The binder covers a largely nonpolar stretch of ATP23, a mitochondrial inner membrane protease from Oomycota. This surface runs from the target's N-terminal helix, across several strands and their proline-bearing loops, to the helices beyond.

The target sequence: MNLPECDNAIQEALTRERPKKLVHLINRFLQKNAKAKQSLDFVCLMCQEEGPEGKARAFFSAPPPTIVFCANRLHSAREVEETMMHELIHAYDFVVRTMDITNPSILACSEIRAARESECYQKAFALQKLLPESKLLKTMSEWKNKRCVRRHAIRSTQSMFPDEAVDDVDKMLEMCYSDQAPFDKSDP

The starting design is a 67-residue minibinder with two helices and a loop at either end: MRRFFFDRAFFEAFLDAIERQIEYLPERDDDPGYKYELRKLRKFRDRLLRFAPEPFPPYFFVDPPDD

Predicted structure:
């Protein structure tokens, strides 16, 4: 998409409940904890592979706290919202939880949490929605969702730590998949 | 995929990417949407220029440097 379309898609995504909650929590923390009051910014760019963004569709950068979207690599408002959720989880982990994402295990944890809330959000639960009382389908849907999360988290972690990613994601998977902050429960 | 900046070289490359984007927009700007994007990018560049990041990790809680 072009830059105006990217900006419009960002503004639409920010009207959604889950992105709004994350932005509110992040901005509340930023406004309390800095000598200069800060807020999370959103920027669209036409990205290039040789640039600092590499092949990414989006990234979180600080300071100042910013989510950058590669407009030329995003194709719909739905894709922008999904990508925004991924980066908002990183921003929450870094800003609010003070997670040191320069550590491979801690990055792997944030990637697990981000994939759970974005790329893998509600994708494995189609059959459970048809039979909500089935404990078997609930267990199978959770297993399928966790596999989706593992796959995406490994791929994302490999972009920074190619040698450690599989081991670190597997080590952190159970703990970080179950860590649903700031959401109380995953929606089926 | 890159999720986070935390060194000076990456910050400087990001600033350079923003400045190149600003430079290209005026050549294409016969659209009001691009005028708005140009103003946003210039404000963001000015915000980046006020940061002089010390050795990393990031400094969210550091005041912008004085000119």
């Amino acid at each position: 998409m072009n830059l105006p379309e990217c900006d419009n898609a960002i503004q639409e995504a920010l009207t959604r409940e889950r992105p709004k909650k994350l932005v509110h929590l992040i901005n509340r923390f930023l406004q309390k904890n800095a000598k200069a009051k800060q807020s999370l910014d959103f920027v669209c760019l036409m990205c290039q592979e040789e640039g600092p963004e590499g092949k990414a569709r989006a990234f979180f950068s600080a300071p100042p706290p910013t989510i950058v979207f590669c407009a030329n690599r995003l194709h719909s408002a739905r894709e922008v919202e999904e990508t925004m959720m991924h980066e908002l989880i990183h921003a929450y982990d870094f800003v609010v939880r003070t997670m040191d994402i320069t550590n491979p295990s801690i990055l792997a944890c944030s990637e697990i949490r981000a994939a759970r809330e974005s790329e893998c959000y509600q994708k494995a639960f189609a059959l459970q929605k048809l039979l909500p009382e089935s404990k078997l389908l609930k267990t199978m849907s959770e297993w399928k969702n966790k596999r989706c999360v593992r796959r995406h988290a490994i791929r994302s972690t490999q972009s920074m730590f190619p040698d450690e990613a599989v081991d670190d994601v597997d080590k952190m998977l159970e703990m970080c998949y179950s860590d649903q902050a700031p959401f109380d429960k995953s929606d089926p | 995929m890159r999720r986070f900046f935390f060194d000076r070289a990456f910050f400087e490359a990001f600033l350079d990417a923003i400045e190149r984007q600003i430079e290209y927009l005026p050549e294409r700007d016969d659209d009001p949407g691009y005028k708005y994007e140009l103003r946003k990018l210039r404000k963001f560049r000015d915000r980046l220029l006020r940061f002089a990041p010390e050795p990393f990790p990031p400094y969210f809680f550091v005041d912008p440097p004085d000119d």

All structures and outcomes here are computed predictions, and none has been tested by experiment. Each variant is made from the parent, meaning the best design so far. Mutations are always in the binder, and target residues are marked as such.

## R2V and F6R

What happens when the N-terminal loop takes R2V and F6R? The variant is expected to be a stronger binder, and it becomes the parent.

R2 only grazes the target, whereas V2 nestles against target H90, I101 and L107, a mostly nonpolar group that plausibly suits valine. Position 6 makes little contact either way. The binder also shifts, bringing R3 against target F59 and giving M1 backbone hydrogen bonds to target F60 and E87. Either mutation could contribute.

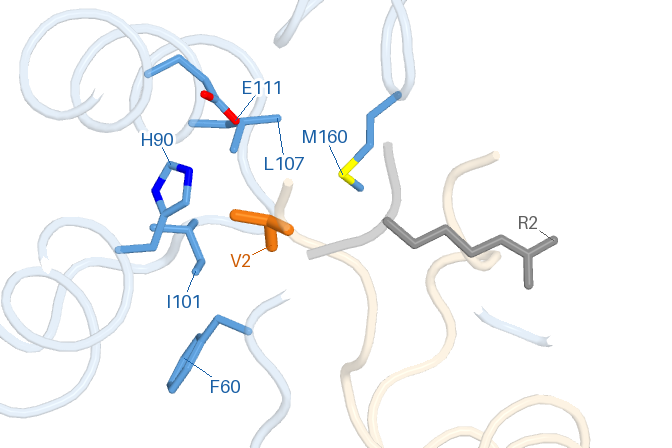
R2V near target H90, I101 and L107, with the old binder laid onto the new pose, the old side chain gray, the new one orange and target residues blue. Each close-up shows one of several predicted models, with close polar atoms joined by dashes; the text goes by what most predictions agree on, which may be fewer bonds.

## R3Y and D66W

How do aromatics in the end loops, R3Y and D66W, fare? They are predicted to destabilize the complex severely, and the parent stays.

In the parent, R3 lies against target F59, while D66 has no lasting contact. The variant cannot be placed reliably on the target, so there are no new contacts to explain the loss.

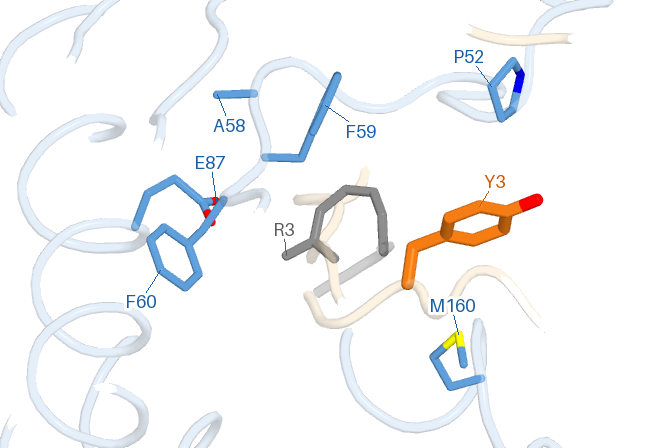
R3Y with target P52, F59, F60 and E87.

## F14Y

What does adding a hydroxyl to helix 1 with F14Y do? The result is expected to be a weaker binder, so F14 stays.

F14 rests on target F59 and V68. In a shifted pose, Y14 keeps target F59 but trades V68 for the target's L45 and P52. A hydroxyl is costly to bury without a hydrogen-bond partner, which may be why this nonpolar patch favors phenylalanine.

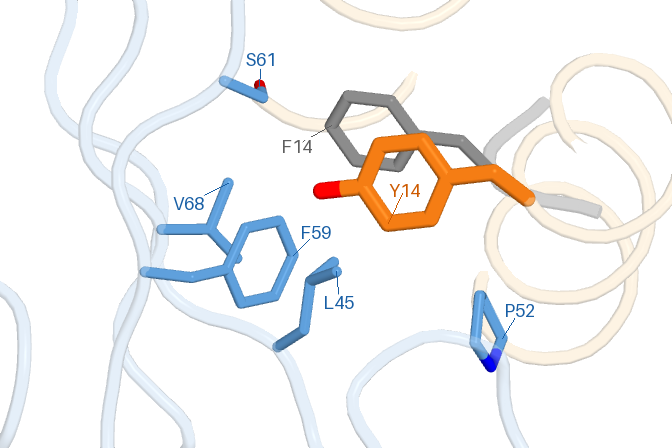
F14Y among target L45, P52, F59 and V68.

## L41I, F51L and F61Q

What about L41I and F51L in helix 2, with F61Q in the tail? Together they are predicted to destabilize the complex and are dropped.

I41 sits against target L45, which L41 only brushes, and L51 keeps the contacts of F51 with target P63 and P64. Position 61 stays unengaged. The binder moves, however, and F44 and R47 no longer lean on target D41. The cost may lie in that rearrangement, but no single mutation can be blamed.

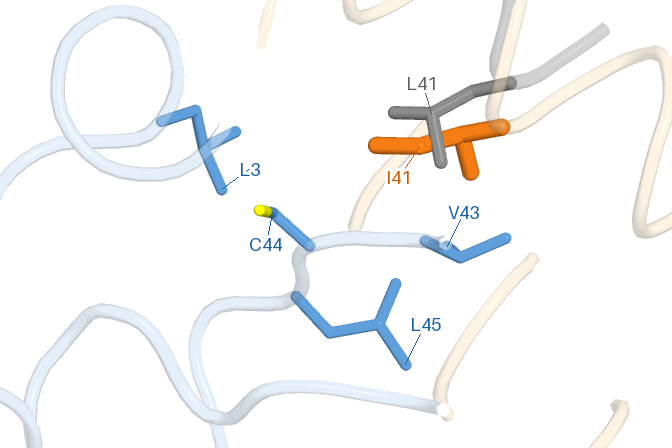
L41I beside target V43, C44 and L45.

## F51A

What if F51A alone removes that ring from helix 2? This variant is expected to be a weaker binder, and the parent keeps F51.

F51 spans target P63 and P64, while A51 reaches only the first of them, and the pose shifts. Aromatic rings stack well on proline, and a methyl group probably covers too little of this loop.

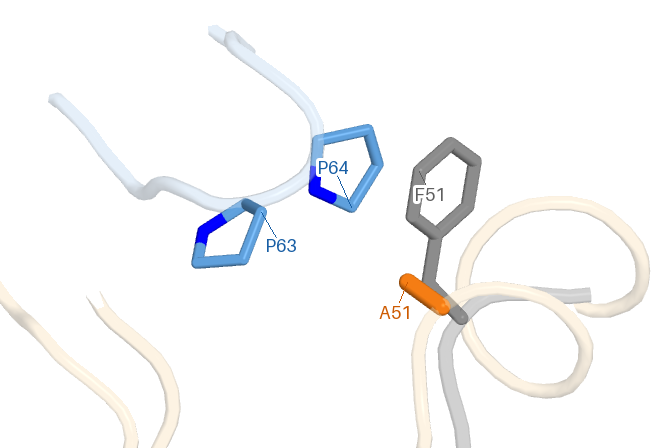
F51A next to target P63 and P64.

## M1R, L25H and D66E

How does the design respond to M1R, L25H and D66E? It is expected to be a far weaker binder, and none of these is kept.

The parent's M1 touches target A56 and hydrogen-bonds through its backbone to target F60 and E87. L25, in helix 1, meets target L3, and D66 has no stable partner. Making nonpolar contact residues polar could be the problem, but the variant's placement is too uncertain to tell.

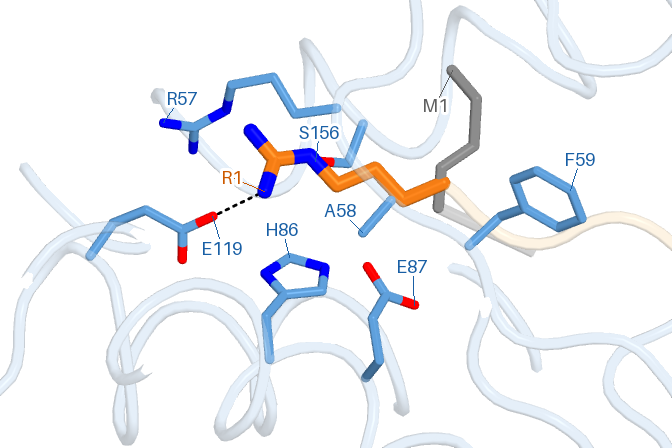
M1R with target A58, F59, H86 and E87.

## A13F, L41Y and D66P

What comes of adding a ring to each helix, A13F and L41Y, along with D66P? The combination is predicted to destabilize the complex and is set aside.

F13 extends alanine's contact with target P52 to the target's Q48 and G51. Y41 gains a hydrogen bond to the backbone of target C44, and position 66 remains free. Meanwhile R3, L25 and Y34 lose their hold on target F59, L3 and P4, respectively. The new contacts may not repay those losses.

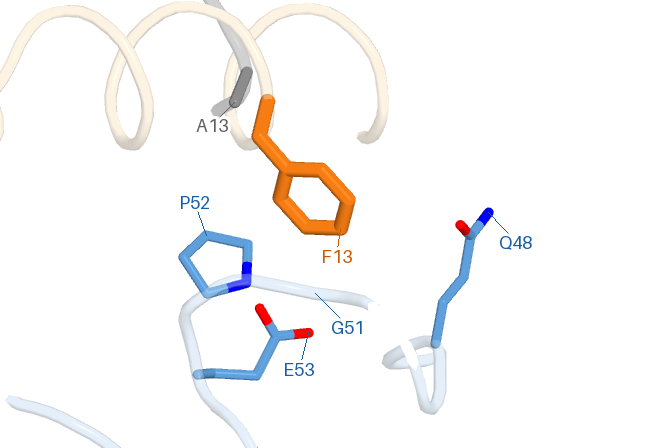
A13F near target Q48, G51 and P52.

## Y36H

Does Y36H in helix 2 change anything? Predicted binding is about the same, and the parent is retained.

Tyrosine and histidine both merely skim target D7, which suggests that this position contributes little. K40 loses a hydrogen bond to the backbone of target F42 at no evident cost.

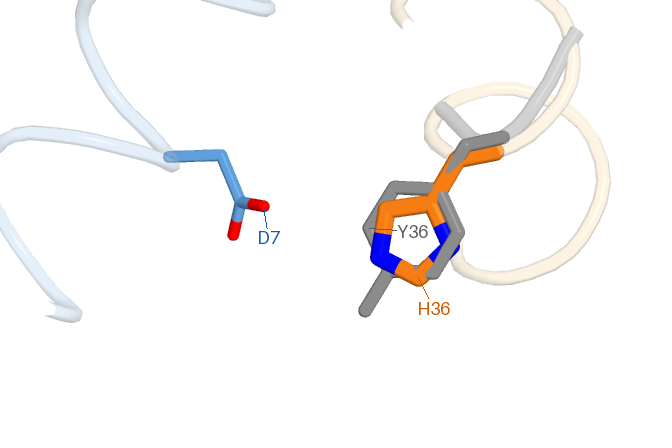
Y36H beside target D7.

## E37L, F44Y and F51Y

What follows from E37L, F44Y and F51Y along helix 2? The variant is expected to be a weaker binder and goes no further.

L37 keeps the contacts with target L3, P4 and D7 while removing a negative charge near that aspartate, normally a helpful change. Y44 trades target D41 for target V68, and Y51 stays on target P63 and P64. As the pose shifts, A13, F14 and Q21 lose contacts, so disturbance of helix 1 may outweigh any electrostatic relief.

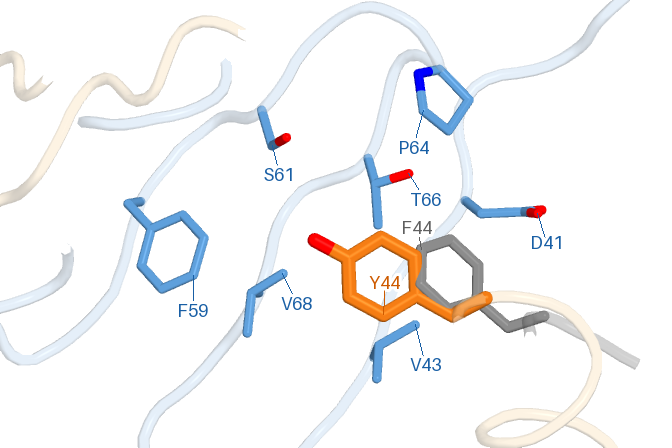
F44Y among target D41, V43, T66 and V68.

## Q21N

What does shortening an amide side chain in helix 1 with Q21N do? It is predicted to stabilize the complex, and this variant becomes the parent.

Like glutamine, N21 lies against target L45 and M46 and hydrogen-bonds to the latter's backbone, though it gives up target L3. Nearby, R20 gains contact with target Q48, while R47 loses some packing. Asparagine may hold the same hydrogen bond with less flexibility to surrender.

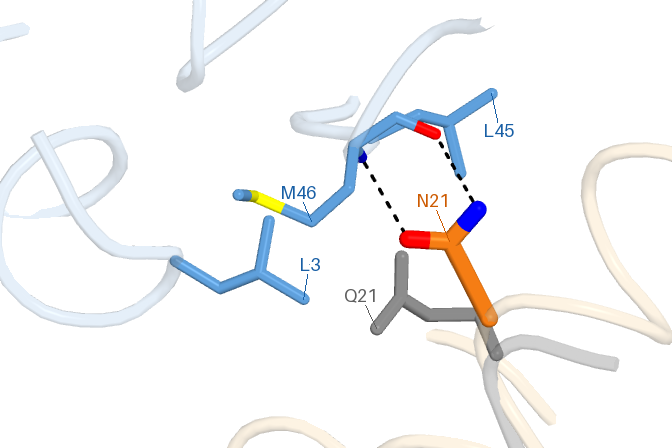
Q21N with target L3, L45 and M46.

## Y36N and R47F

How do Y36N and R47F in helix 2 compare with the new parent? The predicted stability of the complex is essentially unchanged, and neither is adopted.

N36 loses a faint contact with target D7. Position 47 exchanges a salt bridge with target D41 for nonpolar contact with target P64, and the two interactions may be of similar worth.

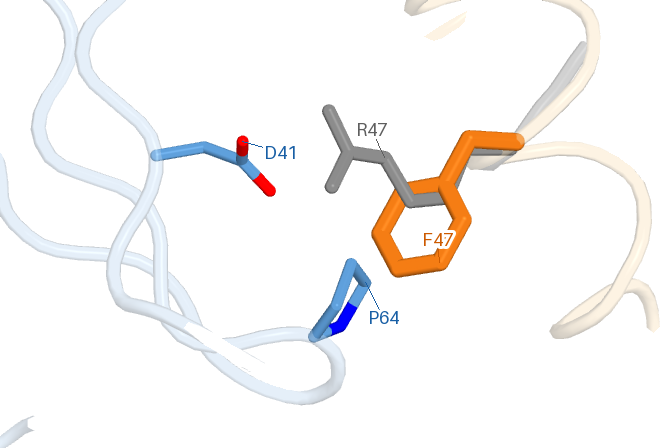
R47F near target D41 and P64.

## F10Y, E37N and F51V

Where do F10Y in helix 1 and E37N and F51V in helix 2 lead? They are predicted to destabilize the complex, so the parent stands.

Y10 keeps target P52 but loses target F59 and S61. N37 sheds the repulsion from target D7, but also its contact with target P4. V51 hardly reaches target P63 and P64. The pose shifts, and thinner packing at these sites is a likely cause of the decline.

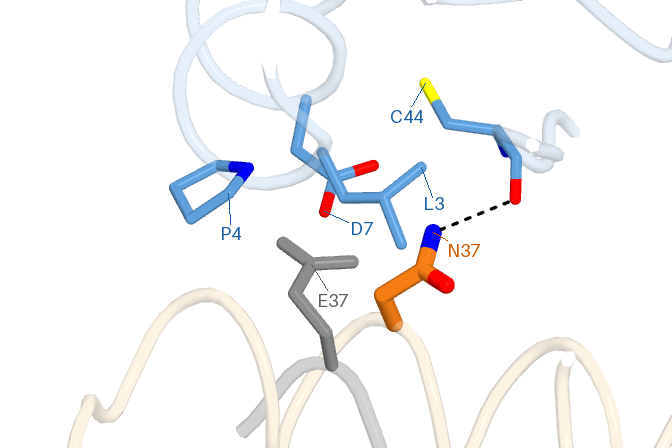
E37N beside target L3, P4 and D7.

## A17F

What happens when A17F puts a large side chain in helix 1? The variant is expected to be a much weaker binder, and alanine stays.

A17 lightly touches target L45 and P52, whereas F17 presses on target L45, M46, C47 and E53. However, R20 loses its hydrogen bond and packing with target Q48, and F44 loses target D41. The ring may crowd a closely fitted spot, though the contacts alone do not explain so large a drop.

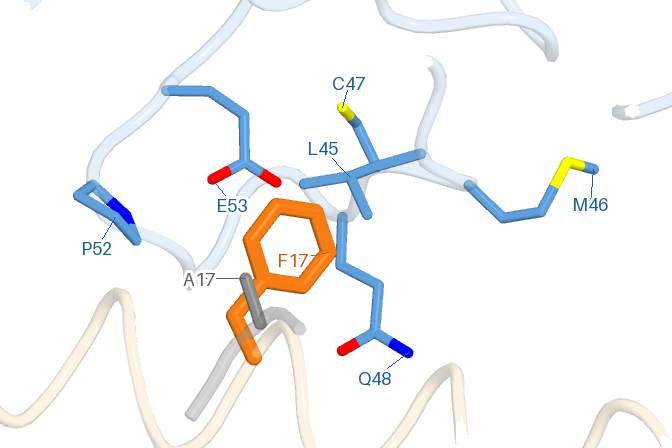
A17F among target L45, M46, C47 and E53.

## F4I, F14Y and L48E

How does F14Y fare alongside F4I and L48E? This set is predicted to destabilize the complex and is not carried forward.

Position 4 moves from target T102 to target I101 and M160. Y14 keeps target F59 and V68 this time, and E48 brings a charge near target P64 and T66. The binder shifts, breaking the backbone hydrogen bond between M1 and target F60. Polar groups in nonpolar surroundings may be responsible, but the effects cannot be separated.

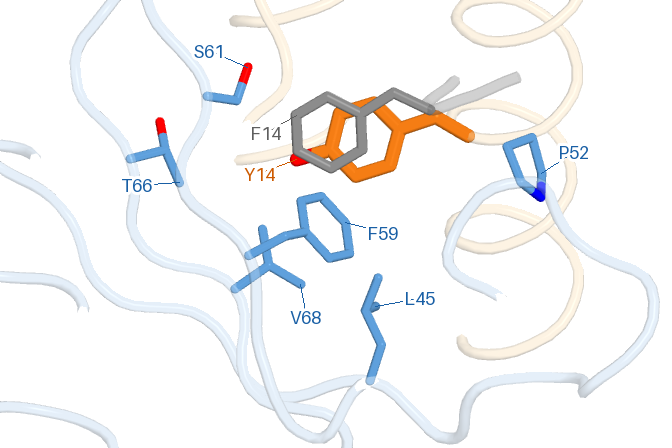
F14Y with target F59, S61, T66 and V68.

## F5L and Y24E

What is the effect of F5L in the N-terminal loop with Y24E in helix 1? The variant is expected to bind about as well as the parent, which remains in place.

F5 contacts target F60, S61, A62, F94 and I101. L5 instead touches target P63 and forms a backbone hydrogen bond with target A62, which may compensate. Neither residue at position 24 engages the target consistently.

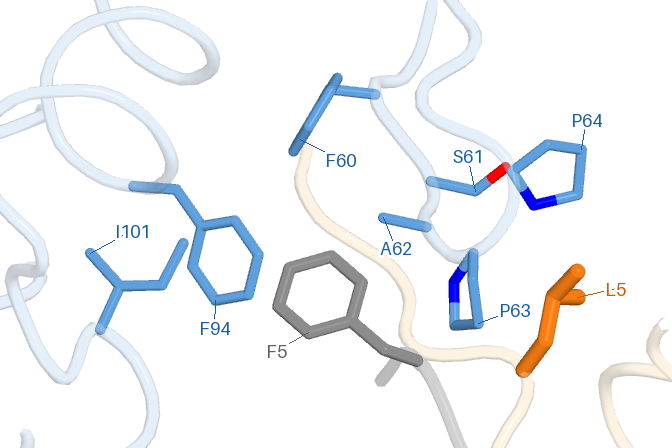
F5L near target F60, A62, P63 and F94.

## L41F and L48G

What if L41F enlarges one helix 2 leucine while L48G removes another? The pair is predicted to destabilize the complex greatly and is discarded.

Both leucines make only light contact in the parent, L41 around target V43 and L45, and L48 at target P64. No dependable pose emerges for the variant. Glycine tends to loosen helices and phenylalanine might not fit, but both explanations are conjecture.

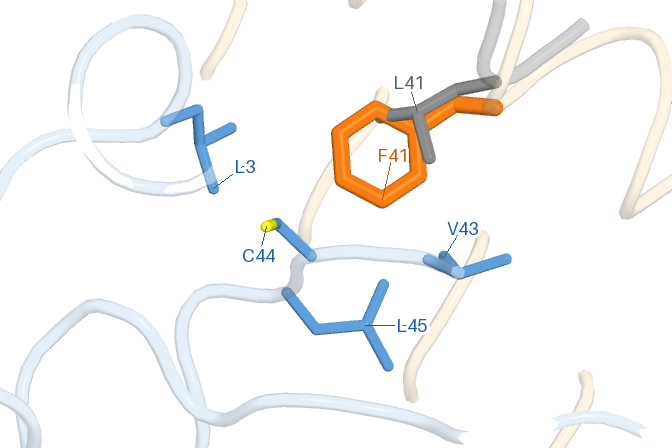
L41F with target L3, V43, C44 and L45.

## M1P, L15I and P26R

What do M1P at the N-terminus and L15I and P26R in helix 1 bring? The variant is expected to be a stronger binder, and all three are kept.

P1 retains the contact with target A56 and the backbone hydrogen bond with target F60, while losing methionine's other contacts. Positions 15 and 26 have no regular target partner before or after, yet Y24 now settles on target L3 and M46, and F14, I18 and R20 each lose a contact. Proline may stiffen the terminus, and removing it from position 26 may relax the helix, but the contacts do not settle the cause.

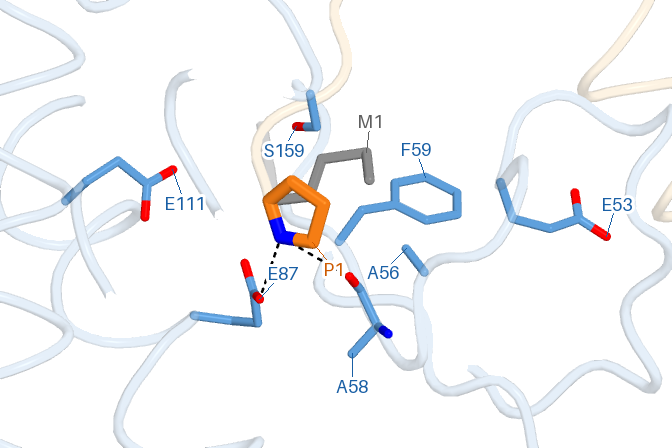
M1P beside target A56, A58, F59 and E87.

## What this target wants

The best design carries M1P, R2V, F6R, L15I, Q21N and P26R. Its interface is confidently modelled, and it is expected to be a far stronger binder than the starting design.

Its sequence: PVRFFRDRAFFEAFIDAIERNIEYLRERDDDPGYKYELRKLRKFRDRLLRFAPEPFPPYFFVDPPDD

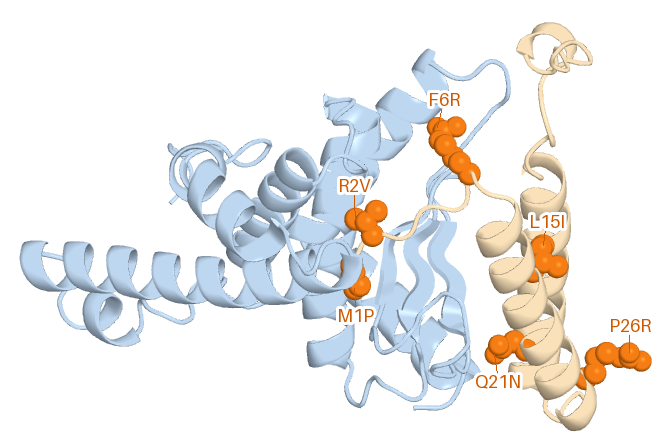
The final complex, with the target pale blue, the binder pale orange and side chains that differ from the start shown as orange spheres.

The predictions favor an N-terminal loop that pairs its backbone with target F60, here through P1 and R3, and offers a compact nonpolar residue at position 2 to target H90, I101 and L107.

In helix 1, single mutations support phenylalanine at 14 against target V68, a small residue at 17 beside target P52, and asparagine at 21 bonding to the backbone of target M46. Y24 and L25 add nonpolar cover for target L3.

In helix 2, the favored design lays F44 on target V43 and T66 and F51 across target P63 and P64. K40 and R47 form salt bridges with target D7 and D41, although position 47 appears to tolerate phenylalanine, and position 36 is permissive.

The predictions most directly disfavor bulk at 17, a hydroxyl at 14 and trimming 51 to alanine. Arginine at 1, tyrosine at 3, aromatics at 41 and glycine or glutamate at 48 also warrant caution, though they appear only alongside other mutations.